Editing a minibinder against a DUF4279 domain

The target is a DUF4279 domain-containing protein from Verrucomicrobiota.

Target sequence: MDTNEEIVSSVTLIILGNDLEPSTVSELLDLKPSRSWKRGEEKPLARSTFYDWGGWKRLSPDTNDSVEEKIRFWIGVLEGKEKAFEKIKDNGWRASLDVFYAFTECSTFSVSNDLSKKIGELNLELDFTLHSEERGANQSLQTTSASRRV

Starting binder: MRKIRRKAKFLLHEYFLDGKNQELSEDQEELFEKMEEYFKENGIKNATIEEVEKVMEMIMKEMQ

The predicted pose of the binder on its target:
């Protein structure tokens, strides 16, 4: 359980590929995407910018669960789909779990050996998108230095 | 406010970045600033990802 106040985290299942067909991913995984697009589609709110490849994303539930709990959620959802991920890889598409983590200064989250093994067995990469903020901008602990425990 | 701001940042990443180590464009940073202003002006302190996404889409439509 994360103890940093106001941490926002998410673990997103992402498949990317040059000629990715989102409907094929949905059928292979028996899952609906949160968002999907094809290569060459124009990006929203962009000045003539286009997706370089196709994509399929599904967000983890919007909960206060830890990163490790959200990864375990995905392992449970994807149990038994190892062959589907083999087909995704055979198509030349990259499958990953992307950990988004927004926090203040210093924070720790874990991925246990057991989860790491299961991620590997599913042919999933593990990516990290980390956003650190400094405490000093928002009235940090500047007046106390009671430092000696813990 | 910090959680809503961080959820907005997450959604901008999910909408606009394709997994490369990219920075948001000027227009996308403007969108983020407008979302923050919207939440502050309307006193919104808690929102689900879905609710933040609806605000984002509304503002995107206005910017076009």
């Amino acid at each position: 359980m994360d103890t940093n106040e106001e941490i926002v985290s998410s673990v997103t299942l992402i498949i990317l590929g040059n000629d990715l067909e989102p409907s094929t991913v949905s059928e292979l995984l028996d899952l609906k995407p949160s968002r999907s697009w094809k290569r060459g589609e124009e990006k929203p709110l962009a000045r003539s910018t286009f997706y370089d490849w196709g994509g399929w994303k599904r967000l983890s539930p919007d909960t206060n669960d830890s990163v490790e709990e959200k990864i375990r959620f995905w392992i449970g959802v994807l149990e038994g789909k190892e062959k589907a991920f083999e087909k995704i890889k055979d198509n030349g598409w990259r499958a990953s779990l992307d950990v988004f983590y927004a926090f203040t200064e210093c924070s720790t989250f874990s991925v246990s050996n057991d989860l790491s093994k299961k991620i590997g067995e599913l042919n999933l990469e593990l990516d990290f998108t980390l956003h650190s903020e400094e405490r000093g901008a928002n009235q940090s602990l500047q007046t106390t230095s009671a430092s000696r425990r813990v | 406010m910090r959680k809503i701001r961080r959820k907005a940042k997450f959604l901008l990443h999910e909408y606009f970045l394709d997994g490369k180590n990219q920075e948001l464009s000027e227009d996308q940073e403007e969108l983020f600033e407008k979302m923050e202003e919207y939440f502050k002006e309307n006193g919104i302190k808690n929102a689900t990802i879905e609710e933040v996404e609806k605000v984002m889409e509304m503002i995107m439509k206005e910017m076009q």

All structures and binding outcomes here are computed, and none has been measured in the lab.

Q: What happens with leucine in place of the binder's Lys3?

A: Predicted binding is essentially unchanged, so the starting design remains the current lead. Lys3, in the first helix, lies against the target's Glu6 and Val8 and hydrogen bonds to its Asn64. Leucine keeps only the Glu6 contact, while binder Lys9 picks up target Phe100. The lysine's hydrogen bond appears dispensable.

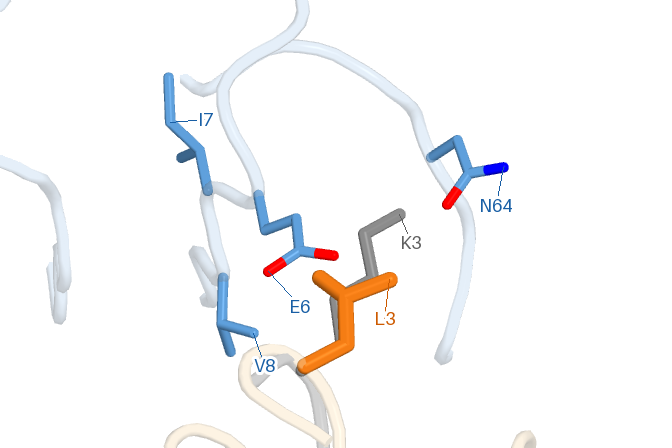
Leucine in place of Lys3 near target Glu6, Val8 and Asn64, with the old side chain gray, the new one orange and target residues blue. Each close-up shows one of several predicted models, with close polar atoms joined by dashes; the text goes by what most predictions agree on, which may be fewer bonds.

Q: How about isoleucine in place of Phe16?

A: This variant is predicted to bind worse and is dropped. Phe16, late in the first helix, rests on Pro44 and Leu45 of a target loop. Isoleucine touches Leu45 and Ala46 and adds a backbone hydrogen bond to Lys43, but leaves Pro44. Binder Arg5 also loses its salt bridge to target Glu133. A flat ring may cover this loop better than a smaller, branched side chain.

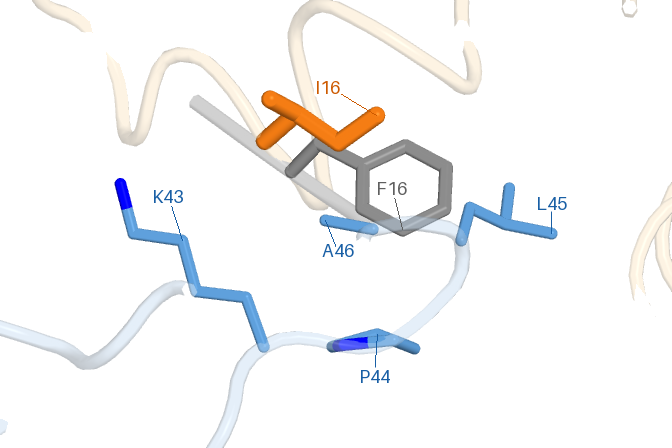
Isoleucine in place of Phe16, with target Lys43, Pro44, Leu45 and Ala46.

Q: What does glutamine in place of Leu31 do?

A: Predicted binding is sharply reduced, and the current lead stays. Leu31, in the second helix, makes a hydrophobic contact with target Leu45. Glutamine only grazes that residue, and the binder settles into a different position. A polar amide is probably a poor partner for this greasy spot.

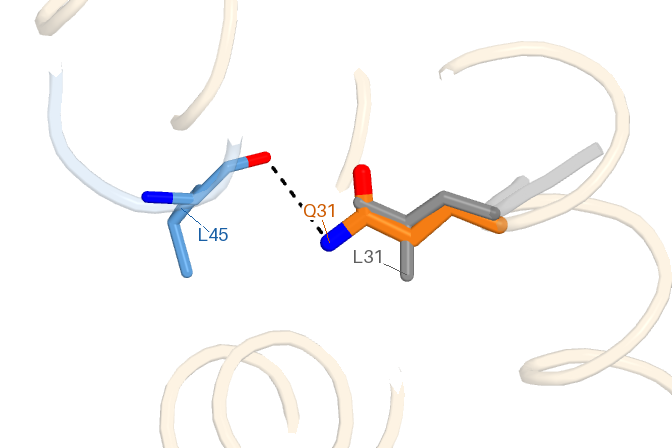
Glutamine in place of Leu31 near target Leu45, with the old binder overlaid on the new pose.

Q: What if arginine goes in place of Lys3, methionine in place of Arg5 and proline in place of Lys7?

A: The variant is predicted to bind far worse and is discarded. The binder's Arg5 and Lys7 had formed salt bridges with target Glu133 and Asp62, and both disappear. The binder moves, with Arg3 and Met5 now making backbone hydrogen bonds around target Glu5, and Pro7 meeting a hydrophobic patch that includes Val8 and Phe100. Proline may disrupt the first helix, but the three edits cannot be separated.

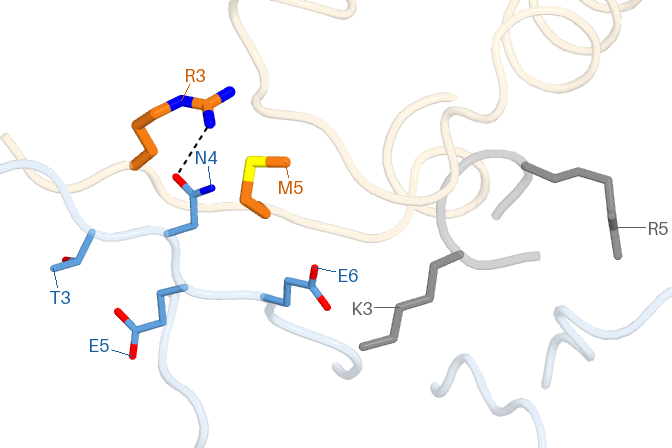
Arginine in place of Lys3 and methionine in place of Arg5 near target Glu5 and Glu6, with the old binder overlaid on the new pose.

Q: And glutamine in place of Ile49?

A: Predicted binding is improved, making this the current lead. In the third helix, both residues lie against target Asp62 and hydrogen bond to it through their backbone. Elsewhere, binder Tyr15 gains a contact with target Pro44. A polar side chain may be more comfortable beside a charged aspartate, though the contacts show no new bond to explain the gain.

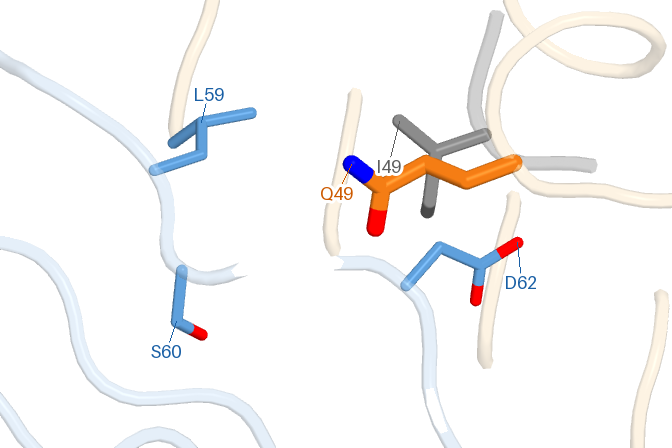
Glutamine in place of Ile49, with target Leu59, Ser60 and Asp62.

Q: What comes of alanine in place of Asp18, glycine in place of Ser25 and tyrosine in place of Gln49?

A: Predicted binding falls steeply, and the edits are left behind. In the current lead, the binder's loop residue Asp18 touches target Trp37 and Tyr51 and forms a salt bridge with Lys43. Binder Ser25 just brushes target Leu45, and Gln49 sits against target Asp62. The variant cannot be placed reliably on the target, so its contacts cannot tell us which edit is responsible.

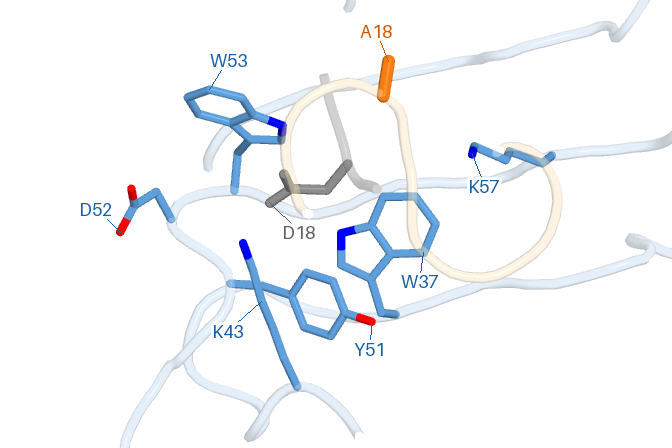
Alanine in place of Asp18 near target Trp37, Lys43, Tyr51 and Trp53, with the variant overlaid on the earlier design's pose.

Q: What about valine in place of Arg6, glutamate in place of Asp27 and valine in place of Leu31?

A: Together they are expected to hurt badly, and the current lead stands. Binder Arg6 lies across the target's Val8, Ala102 and Phe103, hydrogen bonds to Thr104 and the Glu6 backbone, and pairs with Glu133. Valine retains some hydrophobic contact but none of those polar links. Binder residue 27 stays peripheral, and Val31 still reaches target Leu45. Position 6 is the likeliest source of the loss, though it is not isolated here.

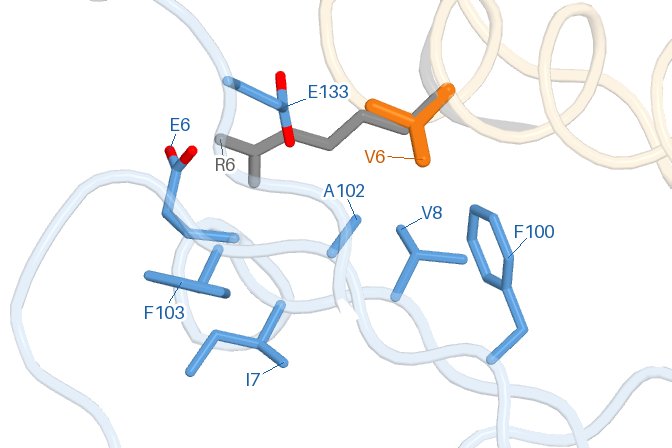
Valine in place of Arg6, with target Val8, Phe100, Ala102, Phe103 and Glu133.

Q: How does the binder fare with threonine in place of Arg5, leucine in place of Phe16 and glycine in place of Gln49?

A: It is predicted to bind much worse, so nothing carries forward. Threonine gives up the salt bridge to target Glu133, and leucine keeps target Pro44 but loses Leu45. Glycine preserves the backbone hydrogen bond to target Asp62 but has no side chain to rest there. Each edit thins the interface, and the cost may be shared.

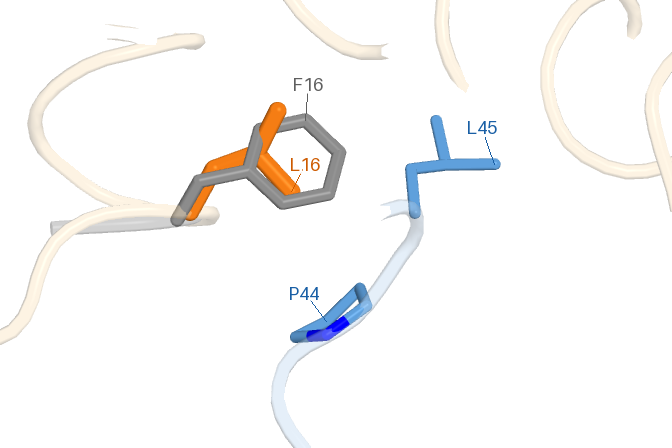
Leucine in place of Phe16, with target Pro44 and Leu45.

Q: What is the effect of tryptophan in place of Arg6?

A: Predicted binding is reduced, and arginine stays. The large ring touches the target's Val8, Ala102 and Glu133, but the hydrogen bonds to Thr104 and the Glu6 backbone are gone, as is the salt bridge. Bulk alone seems insufficient at a site that also offers polar partners.

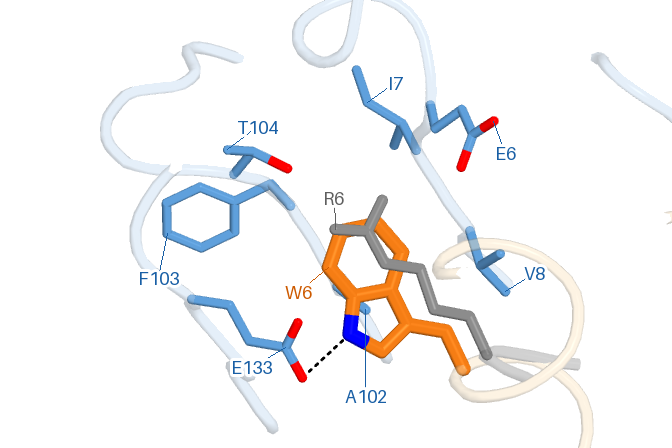
Tryptophan in place of Arg6, with target Glu6, Val8, Ala102, Thr104 and Glu133.

Q: What follows from arginine in place of Glu14, histidine in place of Tyr15 and asparagine in place of Phe32?

A: This variant is far inferior by the computed score and is set aside. Binder Glu14 had a salt bridge with target Lys57, whereas arginine pairs with target Asp62 in a repositioned complex. Histidine keeps Tyr15's backbone hydrogen bond to target Arg35 but loses Pro44. Neither residue at binder position 32 has a lasting hold on the target, so any effect there may come through the binder's own fold.

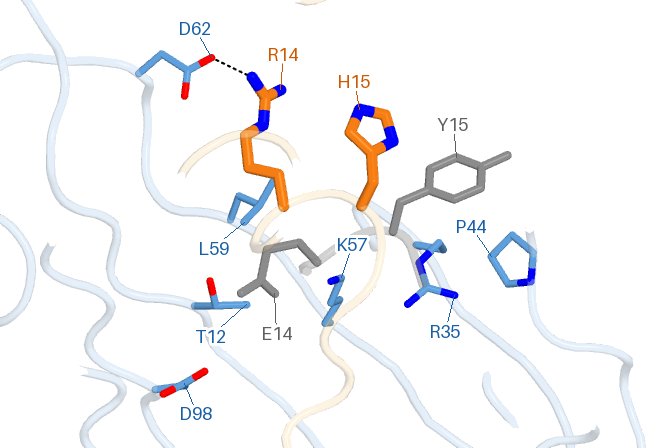
Arginine in place of Glu14 and histidine in place of Tyr15, with target Arg35, Pro44, Lys57 and Asp62.

Q: What about lysine in place of Arg5, phenylalanine in place of Leu11 and arginine in place of Gln49?

A: Predicted binding is about the same, and the current lead is retained. Lysine loses the salt bridge to target Glu133, and binder position 11 stays off the interface. Arg49 keeps its hold on target Asp62, and also reaches Leu59 and the Ser60 backbone. The binder sits differently, and its gains and losses may cancel.

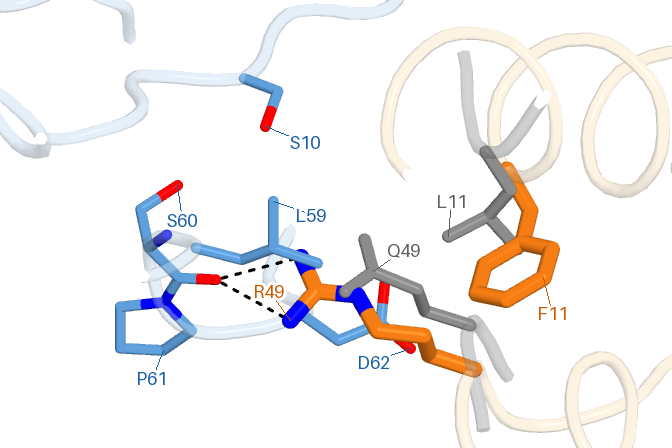
Arginine in place of Gln49 and phenylalanine in place of Leu11, with target Ser10, Leu59, Ser60 and Asp62.

Q: And glutamate in place of Gln49?

A: The variant is predicted to bind better and becomes the current lead. Glutamate keeps the same contact and backbone hydrogen bond with target Asp62, while bringing two negative charges close together. That would ordinarily be unfavorable, and the contacts do not explain the improvement.

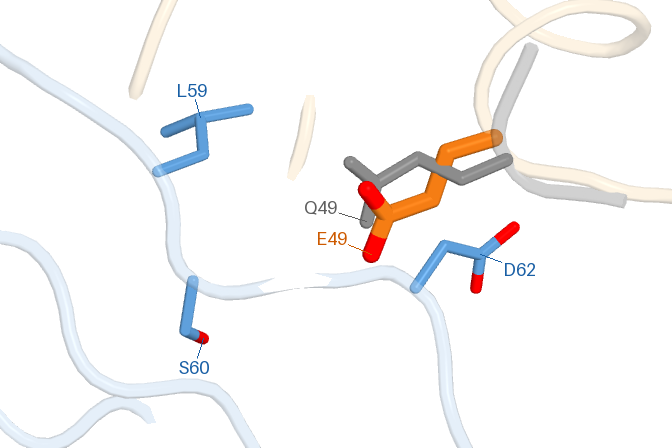
Glutamate in place of Gln49, with target Leu59, Ser60 and Asp62.

Q: What happens with leucine in place of Lys3, serine in place of Glu14 and glycine in place of Leu17?

A: Predicted binding holds roughly steady, and the edits are not adopted. Leu3 loses the hydrogen bond to target Asn64, and Gly17, in the binder's loop, loses a backbone bond to target Lys57. Ser14 keeps its own backbone bond to Lys57. It gives up the salt bridge but also removes a negative charge near target Asp98, which may offset that loss.

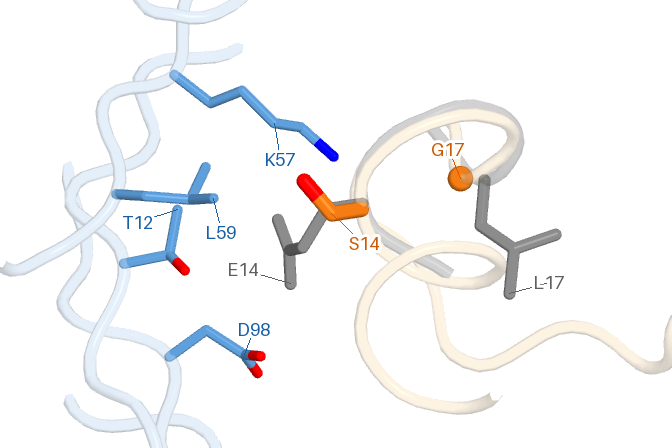
Serine in place of Glu14 and glycine in place of Leu17, with target Thr12, Lys57, Leu59 and Asp98.

Q: What does lysine in place of Arg6 do?

A: It is expected to hurt binding, so the current lead is kept. Lysine still lies along the target's Val8, Ala102 and Phe103, bonds to Thr104 and pairs with Glu133. Missing are arginine's hydrogen bond to the target's Glu6 backbone and its salt bridge to Asp2. Positive charge alone is apparently not enough, and arginine's broad, flat tip may matter because it reaches more partners.

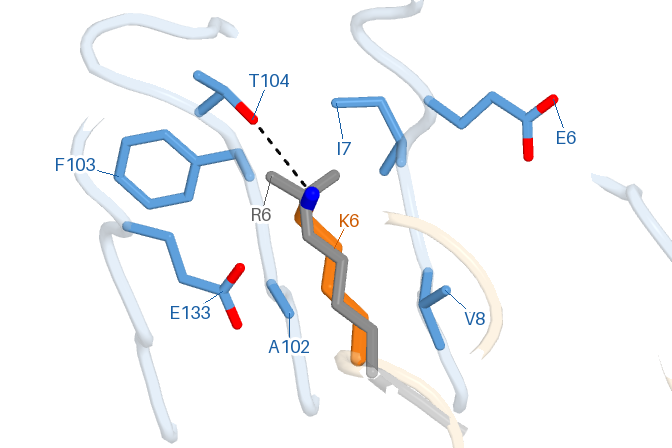
Lysine in place of Arg6, with target Glu6, Val8, Phe103, Thr104 and Glu133.

Q: How about histidine in place of Phe10, leucine in place of Phe16 and isoleucine in place of Glu49?

A: Predicted binding is greatly reduced, and the variant is dropped. All three keep their partners on the target: Ser10, Leu59 and Phe100 for His10, Pro44 and Leu45 for Leu16, and Asp62 for Ile49. Those contacts therefore explain little. Histidine may be too polar for its mostly hydrophobic site, and restoring isoleucine undoes two earlier predicted gains.

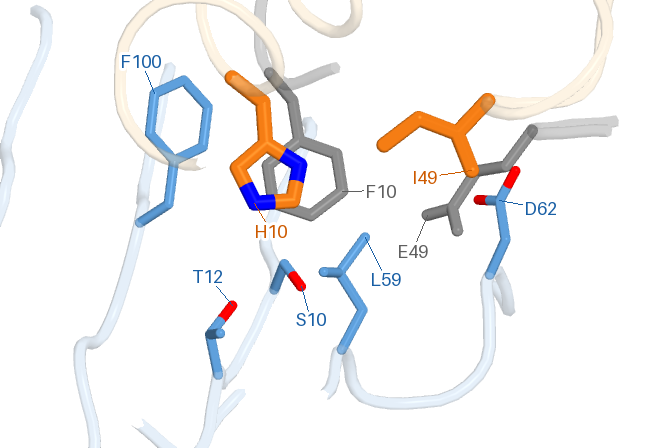
Histidine in place of Phe10 and isoleucine in place of Glu49, with target Ser10, Leu59, Asp62 and Phe100.

Q: What comes of tyrosine in place of Arg6, valine in place of Glu14 and glutamate in place of Gln28?

A: This variant is predicted to bind better, and all three edits pass into the current lead. Tyrosine gives up arginine's salt bridges but covers the target's Val8, Ala102, Phe103, His131 and Glu133, and hydrogen bonds to Thr104 and the Phe103 backbone. Val14 keeps its contact with target Leu59 and backbone bond to Lys57, shedding both the salt bridge and the like charge near Asp98. Binder residue 28 only skims the target loop around Leu45 in either form. Tyrosine's pairing of a ring with a hydroxyl looks well suited, but no edit can take sole credit.

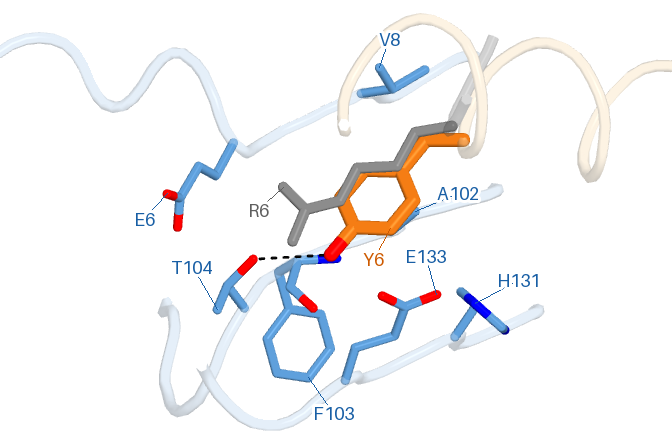
Tyrosine in place of Arg6, with target Val8, Ala102, Phe103, Thr104, His131 and Glu133.

Q: What about glutamine in place of Lys20?

A: Predicted binding is essentially unchanged, and the edit is not kept. In the current lead this binder loop lysine has no persistent partner on the target, and glutamine merely brushes the target's Arg94 and Asp127. The position seems to contribute little.

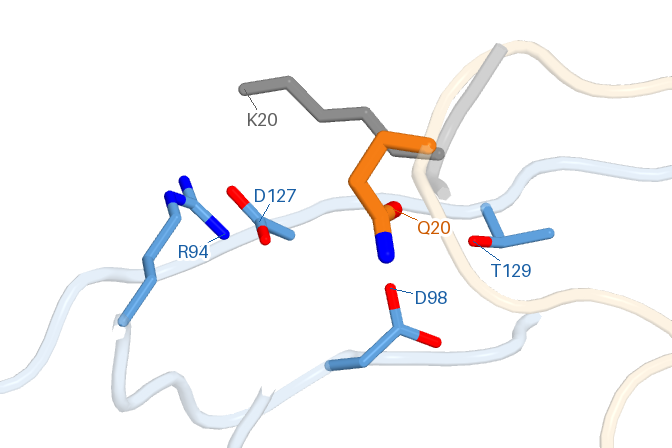
Glutamine in place of Lys20, with target Arg94 and Asp127.

Q: And asparagine in place of Arg2?

A: The predicted effect is negligible, so the current lead stays. Binder Arg2 rests on and hydrogen bonds to target Thr104, and forms a salt bridge with Glu133. Asparagine keeps just the hydrogen bond. The salt bridge may be expendable, perhaps because binder Arg5 also pairs with Glu133.

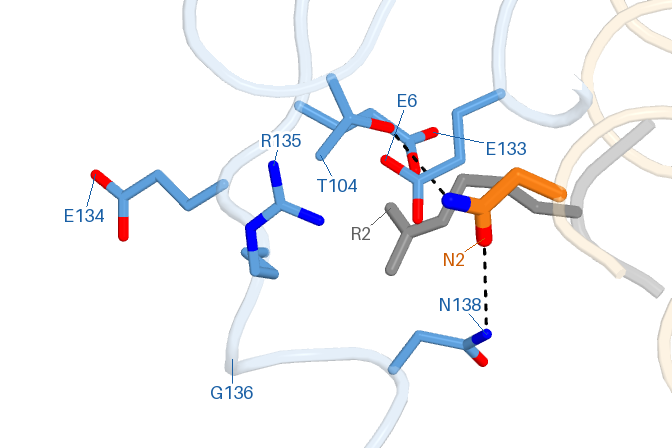
Asparagine in place of Arg2, with target Thr104 and Glu133.

The best design overall carries tyrosine in place of Arg6, valine in place of Glu14, glutamate in place of Gln28 and glutamate in place of Ile49. It is predicted to bind far better than the start, with a confidently modelled interface.

Final binder: MRKIRYKAKFLLHVYFLDGKNQELSEDEEELFEKMEEYFKENGIKNATEEEVEKVMEMIMKEMQ

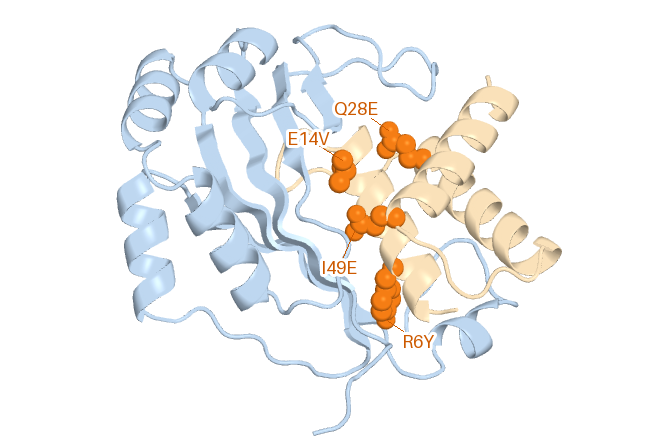
The whole final complex, with the target pale blue, the binder pale orange and side chains that differ from the start shown as orange spheres.

The predictions favor a first helix laid across the target's strands. Binder position 6 does best with a large side chain that covers target Val8, Ala102 and Phe103 while hydrogen bonding to both Thr104 and the nearby backbone. Arginine and tyrosine do this, although tyrosine appears only alongside other edits. Lysine and tryptophan each fall short. Phenylalanine at binder position 10 sits against target Leu59 and Phe100 and looks worth keeping. Position 14 keeps a backbone bond to target Lys57 and does not seem to need a charge.

The target's Pro44 and Leu45 loop appears to want hydrophobic cover, with phenylalanine at binder position 16 and leucine at 31. Beside target Asp62, binder position 49 favors glutamate, then glutamine, over isoleucine. Positions 2, 3 and 20 tolerate the single edits tried. The predictions argue against a polar residue at 31, a smaller aliphatic one at 16 and, less certainly, proline within the first helix.